# Nanobody edits at a helical face of HPr

The target was the bacterial phosphocarrier protein HPr, which relays phosphate during sugar uptake. The site was a helical surface rich in methionine, with charged residues alongside.

Target sequence: MAENIKDIEVEIKNADGLHMRPAMQFVDIASKYDSGITVSNGESTVDAKSIMQVTMLAATCGTRLQIHIEGEDAEDAAEDLRQLVEDKMFDEPAGAPSGDDGRNN

Starting nanobody: EVQLVESGGGLVQPGGSLTLSCAASGSISIFDVMAWYRQAPGKKRELVAGILSDGTTQYMDSVKGRFTISRDNAKNSVYLQMNSLRAEDTAVYYCAAFLRTYDGIVDYWGQGTLVTVSS

Here is the predicted structure of the unmutated complex.
């Protein structure tokens, strides 16, 4: 049986870190793939397909995450997740402060 | 657009209970995630509890077993039952809602309700 294992490390580069919006994007990408995917911040390891678990990592800007992917589509999943986190930065501003936005109506 | 208004905060002694309510101005059935956050003075806002559209709930570890999130789609409301309150639970509590769109995730936030746990 062929086993595809891919381990990557990504750095959170958006200013606000891995809050609910980025967590939902991360989970949406991870859920496209059949592979099992876990994410670790070095202290906790969570299911990459669970919005609440990913958000609970509370990863801030500059945090490095280890993503473990196991399955037949692991390489594609790894590249998609890397692009989301490092290239697109969750479509959020890099490194700039973003306080509690309180802008809800 | 949907507006969220929190209520139910107040001053309570350690070990006490409060129920927070979040009333929405429109249907909450469209949201993928609704959640309660809290922010203590000088600290970052943190996720306390969330409820997904399928009813799945999750909690931060320090509140698990003490807090319960629930929602009532007919009343367009989300609730946080807080039991066995501790001084560390003192914070402004915010209701939030998250909606997936073609262009990304849209978020909605209430203005917050203050919970103070003090002797």
């Amino acid at each position: 049986m062929a086993e595809n294992i891919k381990d990557i490390e990504v750095e959170i580069k958006n200013a606000d870190g891995l809050h609910m919006r980025p967590a939902m994007q991360f989970v949406d990408i991870a859920s496209k793939y059949d592979s099992g995917i876990t994410v670790s911040n070095g202290e906790s390891t969570v299911d990459a397909k669970s919005i609440m678990q990913v958000t609970m990592l509370a990863a801030t800007c500059g945090t490095r995450l280890q993503i473990h992917i196991e399955g037949e589509d692991a390489e594609d999943a790894a590249e998609d997740l890397r692009q989301l986190v490092e290239d697109k930065m969750f479509d959020e501003p890099a490194g700039a402060p973003s306080g509690d936005d309180g802008r809800n109506n | 657009e949907v507006q969220l208004v929190e209520s139910g905060g107040g001053l309570v002694q350690p070990g006490g209970s409060l129920t927070l309510s979040c009333a929405a101005s429109g249907s909450i059935s469209i949201f993928d995630v609704m959640a309660w956050y809290r922010q203590a003075p000088g600290k970052k806002r943190e996720l306390v509890a969330g409820i997904l559209s399928d009813g799945t709930t999750q909690y931060m570890d320090s509140v698990k077993g003490r807090f319960t999130i629930s929602r009532d789609n007919a009343k367009n409301s989300v609730y946080l039952q807080m039991n066995s309150l501790r001084a560390e639970d003192t914070a402004v509590y915010y209701c939030a809602a998250f909606l997936r769109t073609y262009d990304g995730i849209v978020d909605y936030w209430g203005q917050g309700t203050l919970v103070t746990v003090s002797s």

Numbering runs sequentially along each chain and follows no antibody scheme. The target's site comprised nonpolar Met20, Met24, Val27, Ile51, Met52 and Met56, polar Gln25 and Thr55, and charged Arg21 and Asp28. All structures and outcomes were computed, and none was confirmed by experiment.

## CDR3 and CDR1 around target Met24

The mutant combining R100G and I105M, both in CDR3, was predicted to bind far worse than the start. Binder Arg100 had formed a salt bridge with target Asp28, binder Ile105 had rested against target Arg21, and both had covered target Met24. The mutant could not be placed reliably, plausibly because glycine supplies neither charge nor side-chain surface.

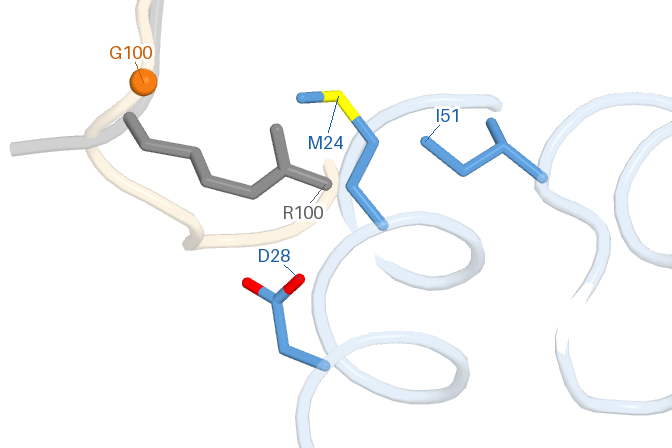
R100G overlaid on the earlier pose, with the old residue gray, the new one orange, and target Met24, Asp28 and Ile51 blue. Throughout, dashed lines are the polar contacts of just the one model drawn; the discussion ignores those that don't recur across predictions.

With V33W and R100F, predicted binding was far worse. Val33 in CDR1 had nestled among target Met20, Met24 and Ile51, where tryptophan may be too bulky, and phenylalanine could not replace the salt bridge. No dependable complex emerged to distinguish these explanations.

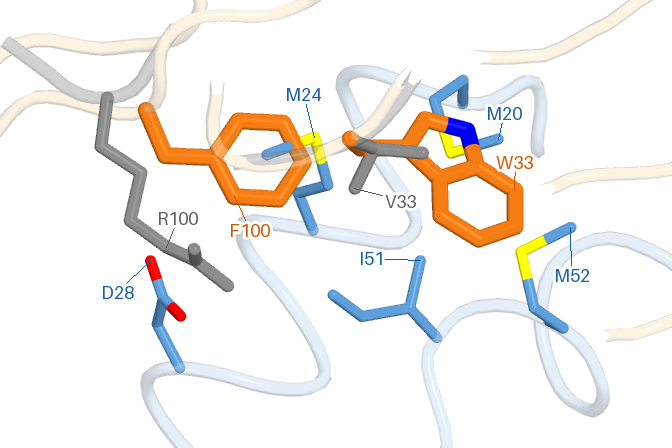
V33W and R100F on the earlier pose, near target Met20, Met24, Asp28 and Ile51.

V33Q with I105H was also predicted to bind far worse. Two nonpolar side chains that had met target Met24 became polar. Burying polar groups without partners is costly, a possible reason why the mutant's position was uncertain.

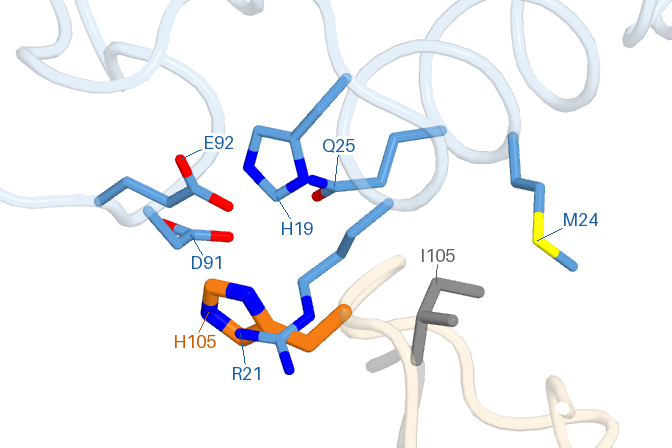
I105H on the earlier pose, beside target Arg21, Met24 and Gln25.

The CDR3 edits I105S and Y108S made predicted binding worse. Binder Tyr108 had lacked a lasting target contact, so the likelier cause was losing isoleucine's surface against target Arg21 and Met24. The new contacts could not be established.

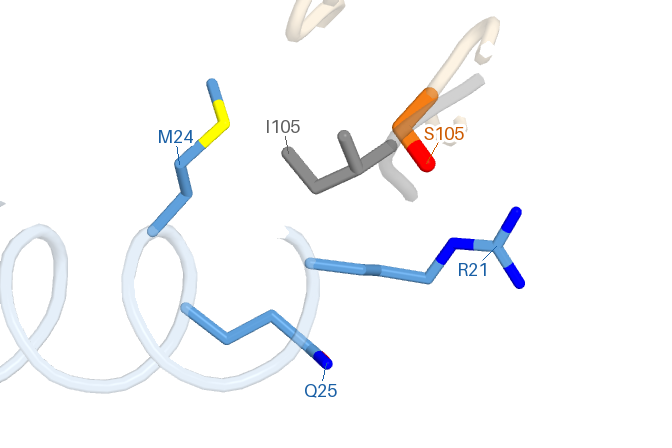
I105S on the earlier pose, with target Arg21, Met24 and Gln25.

A mutant carrying S29F and I105V was predicted to bind about as well as the start, which remained the best design so far. CDR1 position 29 had no consistent target contact before or after. The nanobody shifted, and its Val105 still met target Arg21 and Met24, though without the backbone hydrogen bond to Arg21. A smaller branched side chain seemed tolerable here.

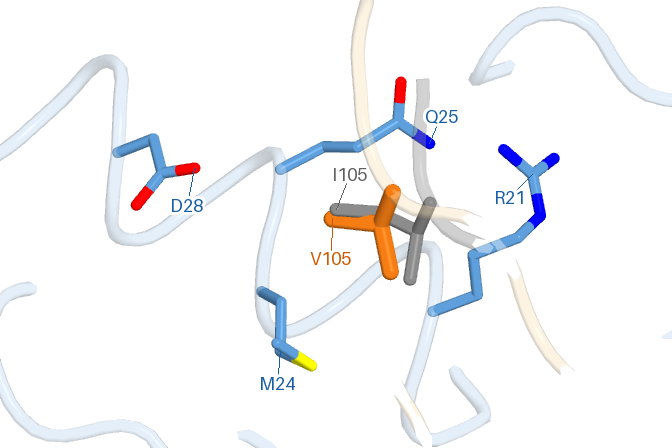
I105V beside target Arg21, Met24, Gln25 and Asp28.

## CDR2 beside target Met52

The CDR2 pair L52D and T57M was predicted to bind better and was carried forward. Binder Leu52 had only grazed target Ile51 and Met52, and the aspartate held no regular contact, while binder Met57 newly brushed target Met52. Elsewhere, binder Val33 gained contact with target Met52, and binder Gln58 with target Met56. The benefit may have been indirect, since the edited residues' own contacts explained little.

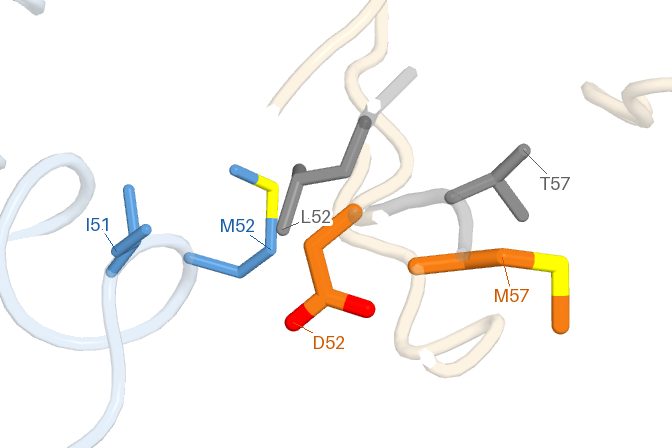
L52D and T57M near target Ile51 and Met52.

Adding V33W and Q58W gave a mutant predicted to bind far worse than this new best design. Binder Val33 had fitted against target Met20, Ile51 and Met52, and Gln58 in CDR2 against target Met52 and Met56. Two large rings may have overcrowded the patch, although no trustworthy arrangement was obtained.

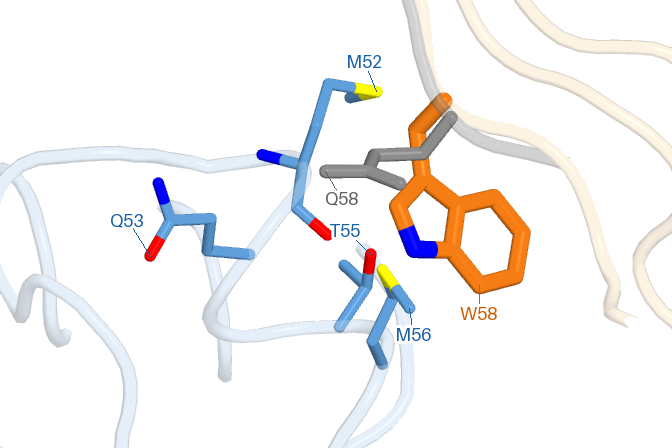
Q58W on the earlier pose, near target Met52, Gln53, Thr55 and Met56.

## Target Arg21 and the methionine patch

Predicted binding became far worse with I105V and D107L in CDR3. Binder Ile105 had lain against target Arg21 and Met24, and binder Asp107 had lightly touched that arginine. The mutant's placement was unreliable. Because valine had been tolerated earlier, losing the negative charge near target Arg21 was the more probable cause.

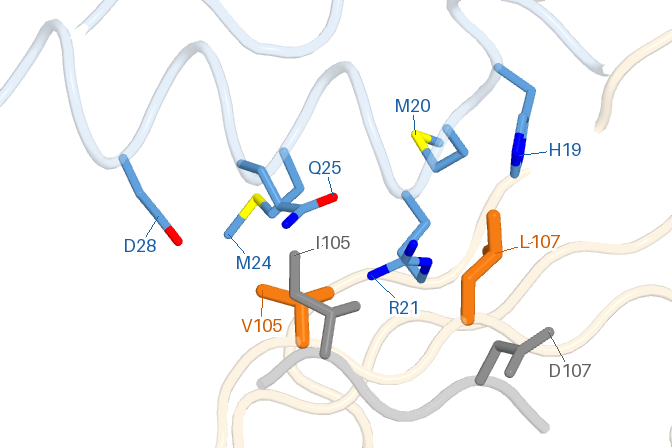
I105V and D107L with target Met20, Arg21 and Met24.

Together, S29D, Q58V, F98E and I105G were predicted to make the nanobody bind far worse. Phe98 in CDR3 had covered target Met20 and Met24, an unfavorable setting for glutamate's charge. Binder positions 58 and 105 also lost contact-making atoms. With no clear complex, no single edit could be blamed.

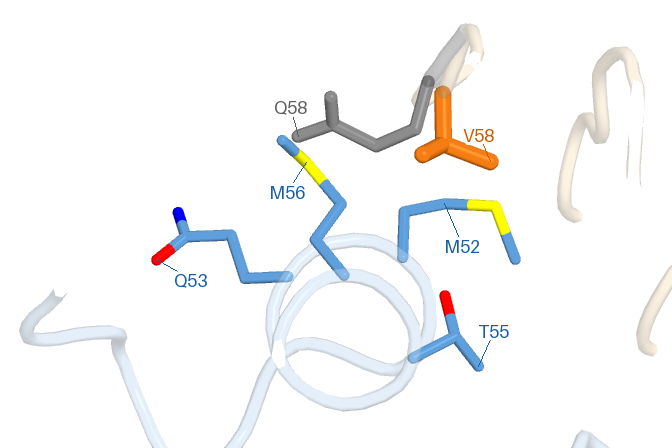
Q58V on the earlier pose, beside target Met52, Thr55 and Met56.

The V33Y and Q58M mutant was predicted to bind far worse. The nanobody moved: its position 33 traded target Met20 and Met52 for Met24, and its position 58 traded target Met56 for Ile51. Framework Met60 picked up target Met56. The tyrosine's bulk may have forced a poorer fit.

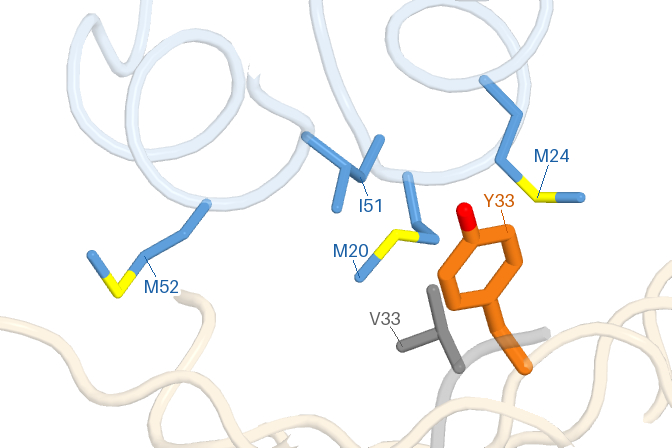
V33Y among target Met20, Met24, Ile51 and Met52.

For G50A with F98R, the prediction was again far worse binding. Gly50 in CDR2 had skimmed target Met52, and binder Phe98 had sat on target Met20 and Met24. The mutant had no well-defined placement. Arginine, like glutamate, probably suited those methionines poorly, though the alanine may have contributed.

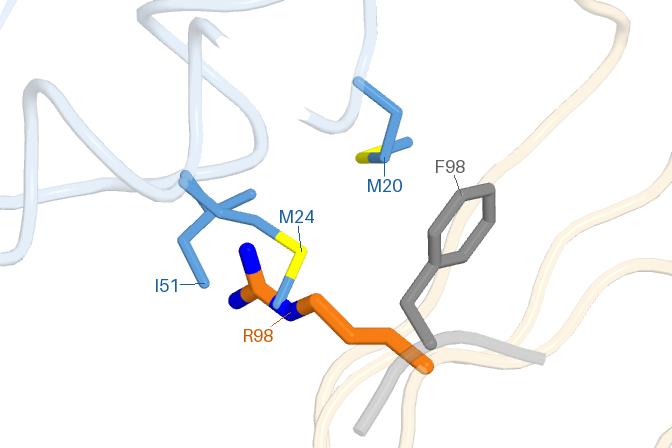
F98R on the earlier pose, facing target Met20, Met24 and Ile51.

## CDR2 and CDR3 across the helices

T56A with I105Y was predicted to bind better, and this mutant became the best design so far. CDR2 position 56 kept its marginal contact with target Met52. Binder Tyr105 retained target Arg21 and Met24, reached Gln25 and Asp28, and hydrogen-bonded to the latter. Binder Asp32 also gained contact with target Met24. The tyrosine's reach and hydroxyl offered a plausible explanation, but neither edit was tested alone.

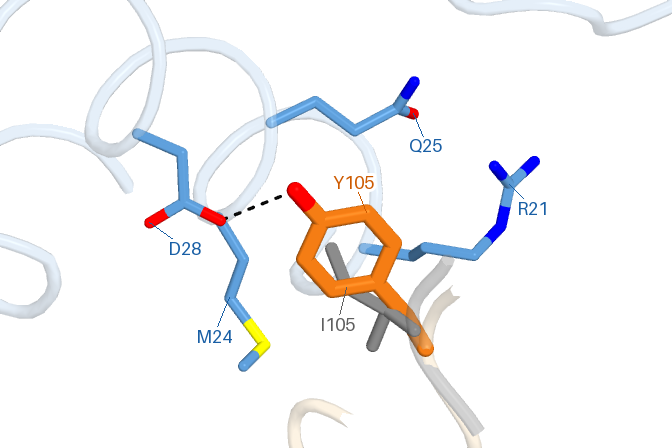
I105Y alongside target Arg21, Met24, Gln25 and Asp28.

A mutant with G50R, A56M, F98S and L99H was predicted to bind far worse than that design. Serine removed the ring covering target Met20 and Met24, and histidine replaced a leucine that had brushed Met24. Binder positions 50 and 56, both at the edge of target Met52, grew larger. Lost packing or crowding could explain why its position was unresolved.

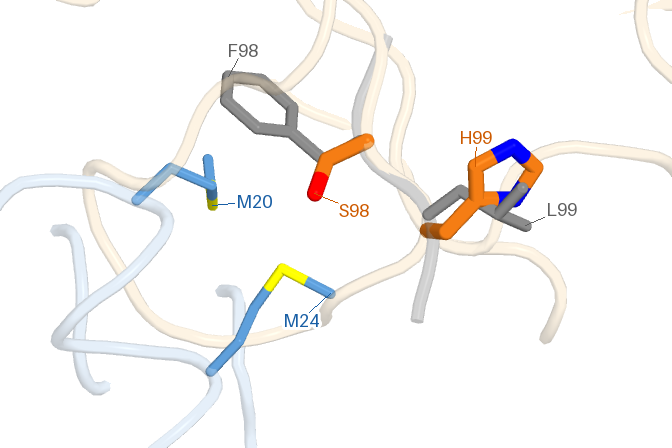
F98S and L99H on the earlier pose, with target Met20 and Met24.

Combining Q58I, F98Y, R100Y and Y105I gave better predicted binding, and all four edits were kept. Binder Ile58 added target Thr55 to that position's contacts with Met52 and Met56, while binder Tyr98 stayed over target Met20 and Met24. Binder Tyr100 gave up the salt bridge but still touched target Met24 and Asp28, reached Ile51 and hydrogen-bonded to the Met24 backbone.

The restored binder Ile105 lost target Asp28 but made a backbone hydrogen bond to target Arg21. Binder Val33 gained target Met24 as binder Asp32 drew back, and framework Leu47 met target Met20. Broader packing and new hydrogen bonds apparently outweighed the losses.

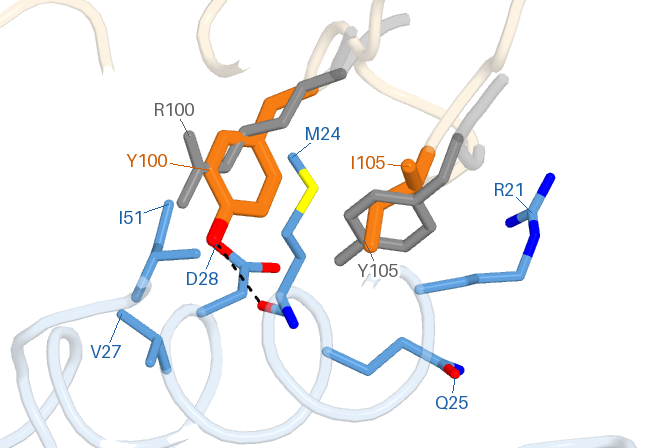
Y105I and R100Y with target Arg21, Met24, Asp28 and Ile51.

## The loops around target Met24 and Arg21

D32M, V33I, Y98F and Y100F produced a mutant predicted to bind far worse than the best design so far. All four positions had touched target Met24, binder Asp32 only faintly, and the new contacts were uncertain. Phenylalanine had served at position 98 before, so crowding at 33 or the missing hydroxyl at 100 seemed likelier causes.

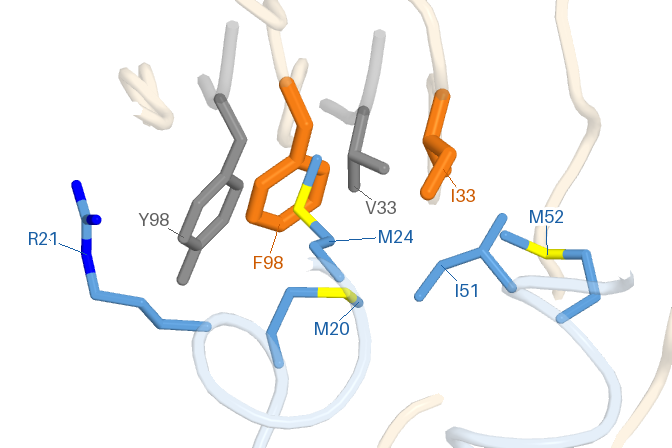
V33I and Y98F near target Met20, Met24, Ile51 and Met52.

With G50I and I105D, the nanobody was predicted to bind far worse. Its Ile105 had lain along target Arg21, Met24 and Gln25. Aspartate might have paired with the arginine, yet no convincing complex formed. The lost nonpolar surface, or added bulk beside target Met52, may have mattered more.

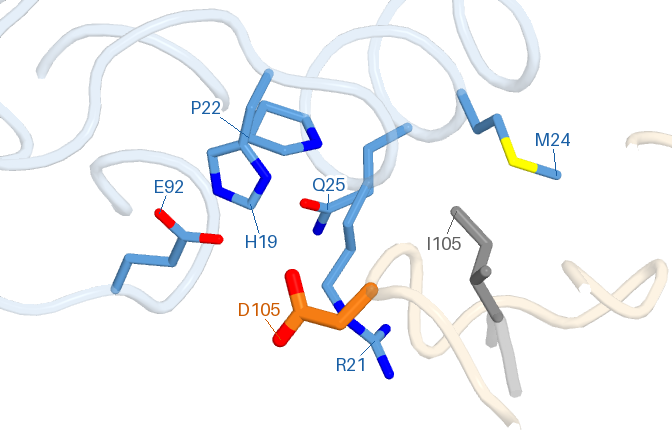
I105D on the earlier pose, near target Arg21, Met24 and Gln25.

Y100K with D107Y was predicted to bind far worse. The edits removed the ring lying against target Met24, Asp28 and Ile51, along with binder Asp107's salt bridge to target Arg21. Any attraction between lysine and target Asp28 was apparently insufficient, and the mutant's orientation remained unclear.

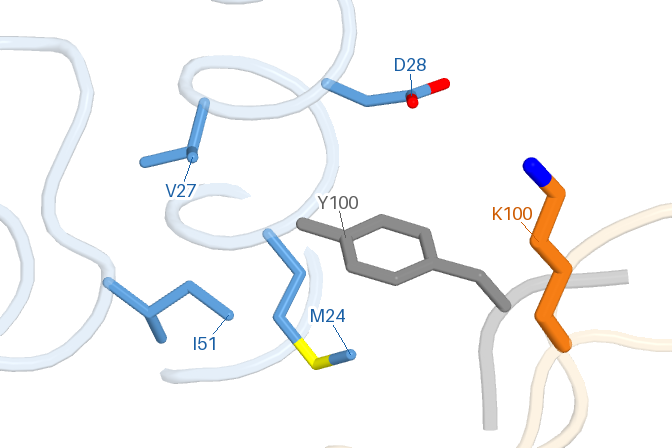
Y100K on the earlier pose, with target Met24, Val27, Asp28 and Ile51.

## The whole interface

The best design overall carried L52D, T56A, T57M, Q58I, F98Y and R100Y. It was predicted to bind far better than the start, with a confidently modelled interface.

Final nanobody: EVQLVESGGGLVQPGGSLTLSCAASGSISIFDVMAWYRQAPGKKRELVAGIDSDGAMIYMDSVKGRFTISRDNAKNSVYLQMNSLRAEDTAVYYCAAYLYTYDGIVDYWGQGTLVTVSS

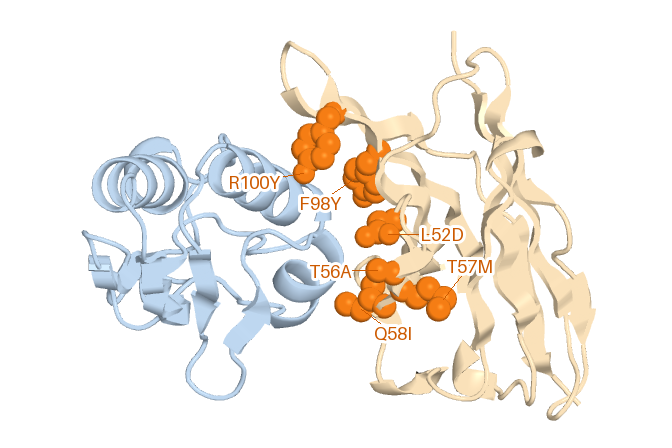
The final complex, with the target pale blue, the binder pale orange and side chains that differ from the start as orange spheres.

The predictions favored nonpolar cover for the target's methionines: a compact valine at binder position 33, an aromatic ring at 98 over target Met20 and Met24, and isoleucine at 58 against target Met52, Thr55 and Met56. Around this core they favored binder Tyr100, which combined packing with a hydrogen bond, isoleucine or tyrosine at 105, and binder Asp107 opposite target Arg21.

They argued against enlarging binder Val33 or Gly50, placing charged or small residues at 98, using glycine or small polar residues at 105, and removing the acid at 107. Because every mutant combined edits, these preferences for single positions remain inferences.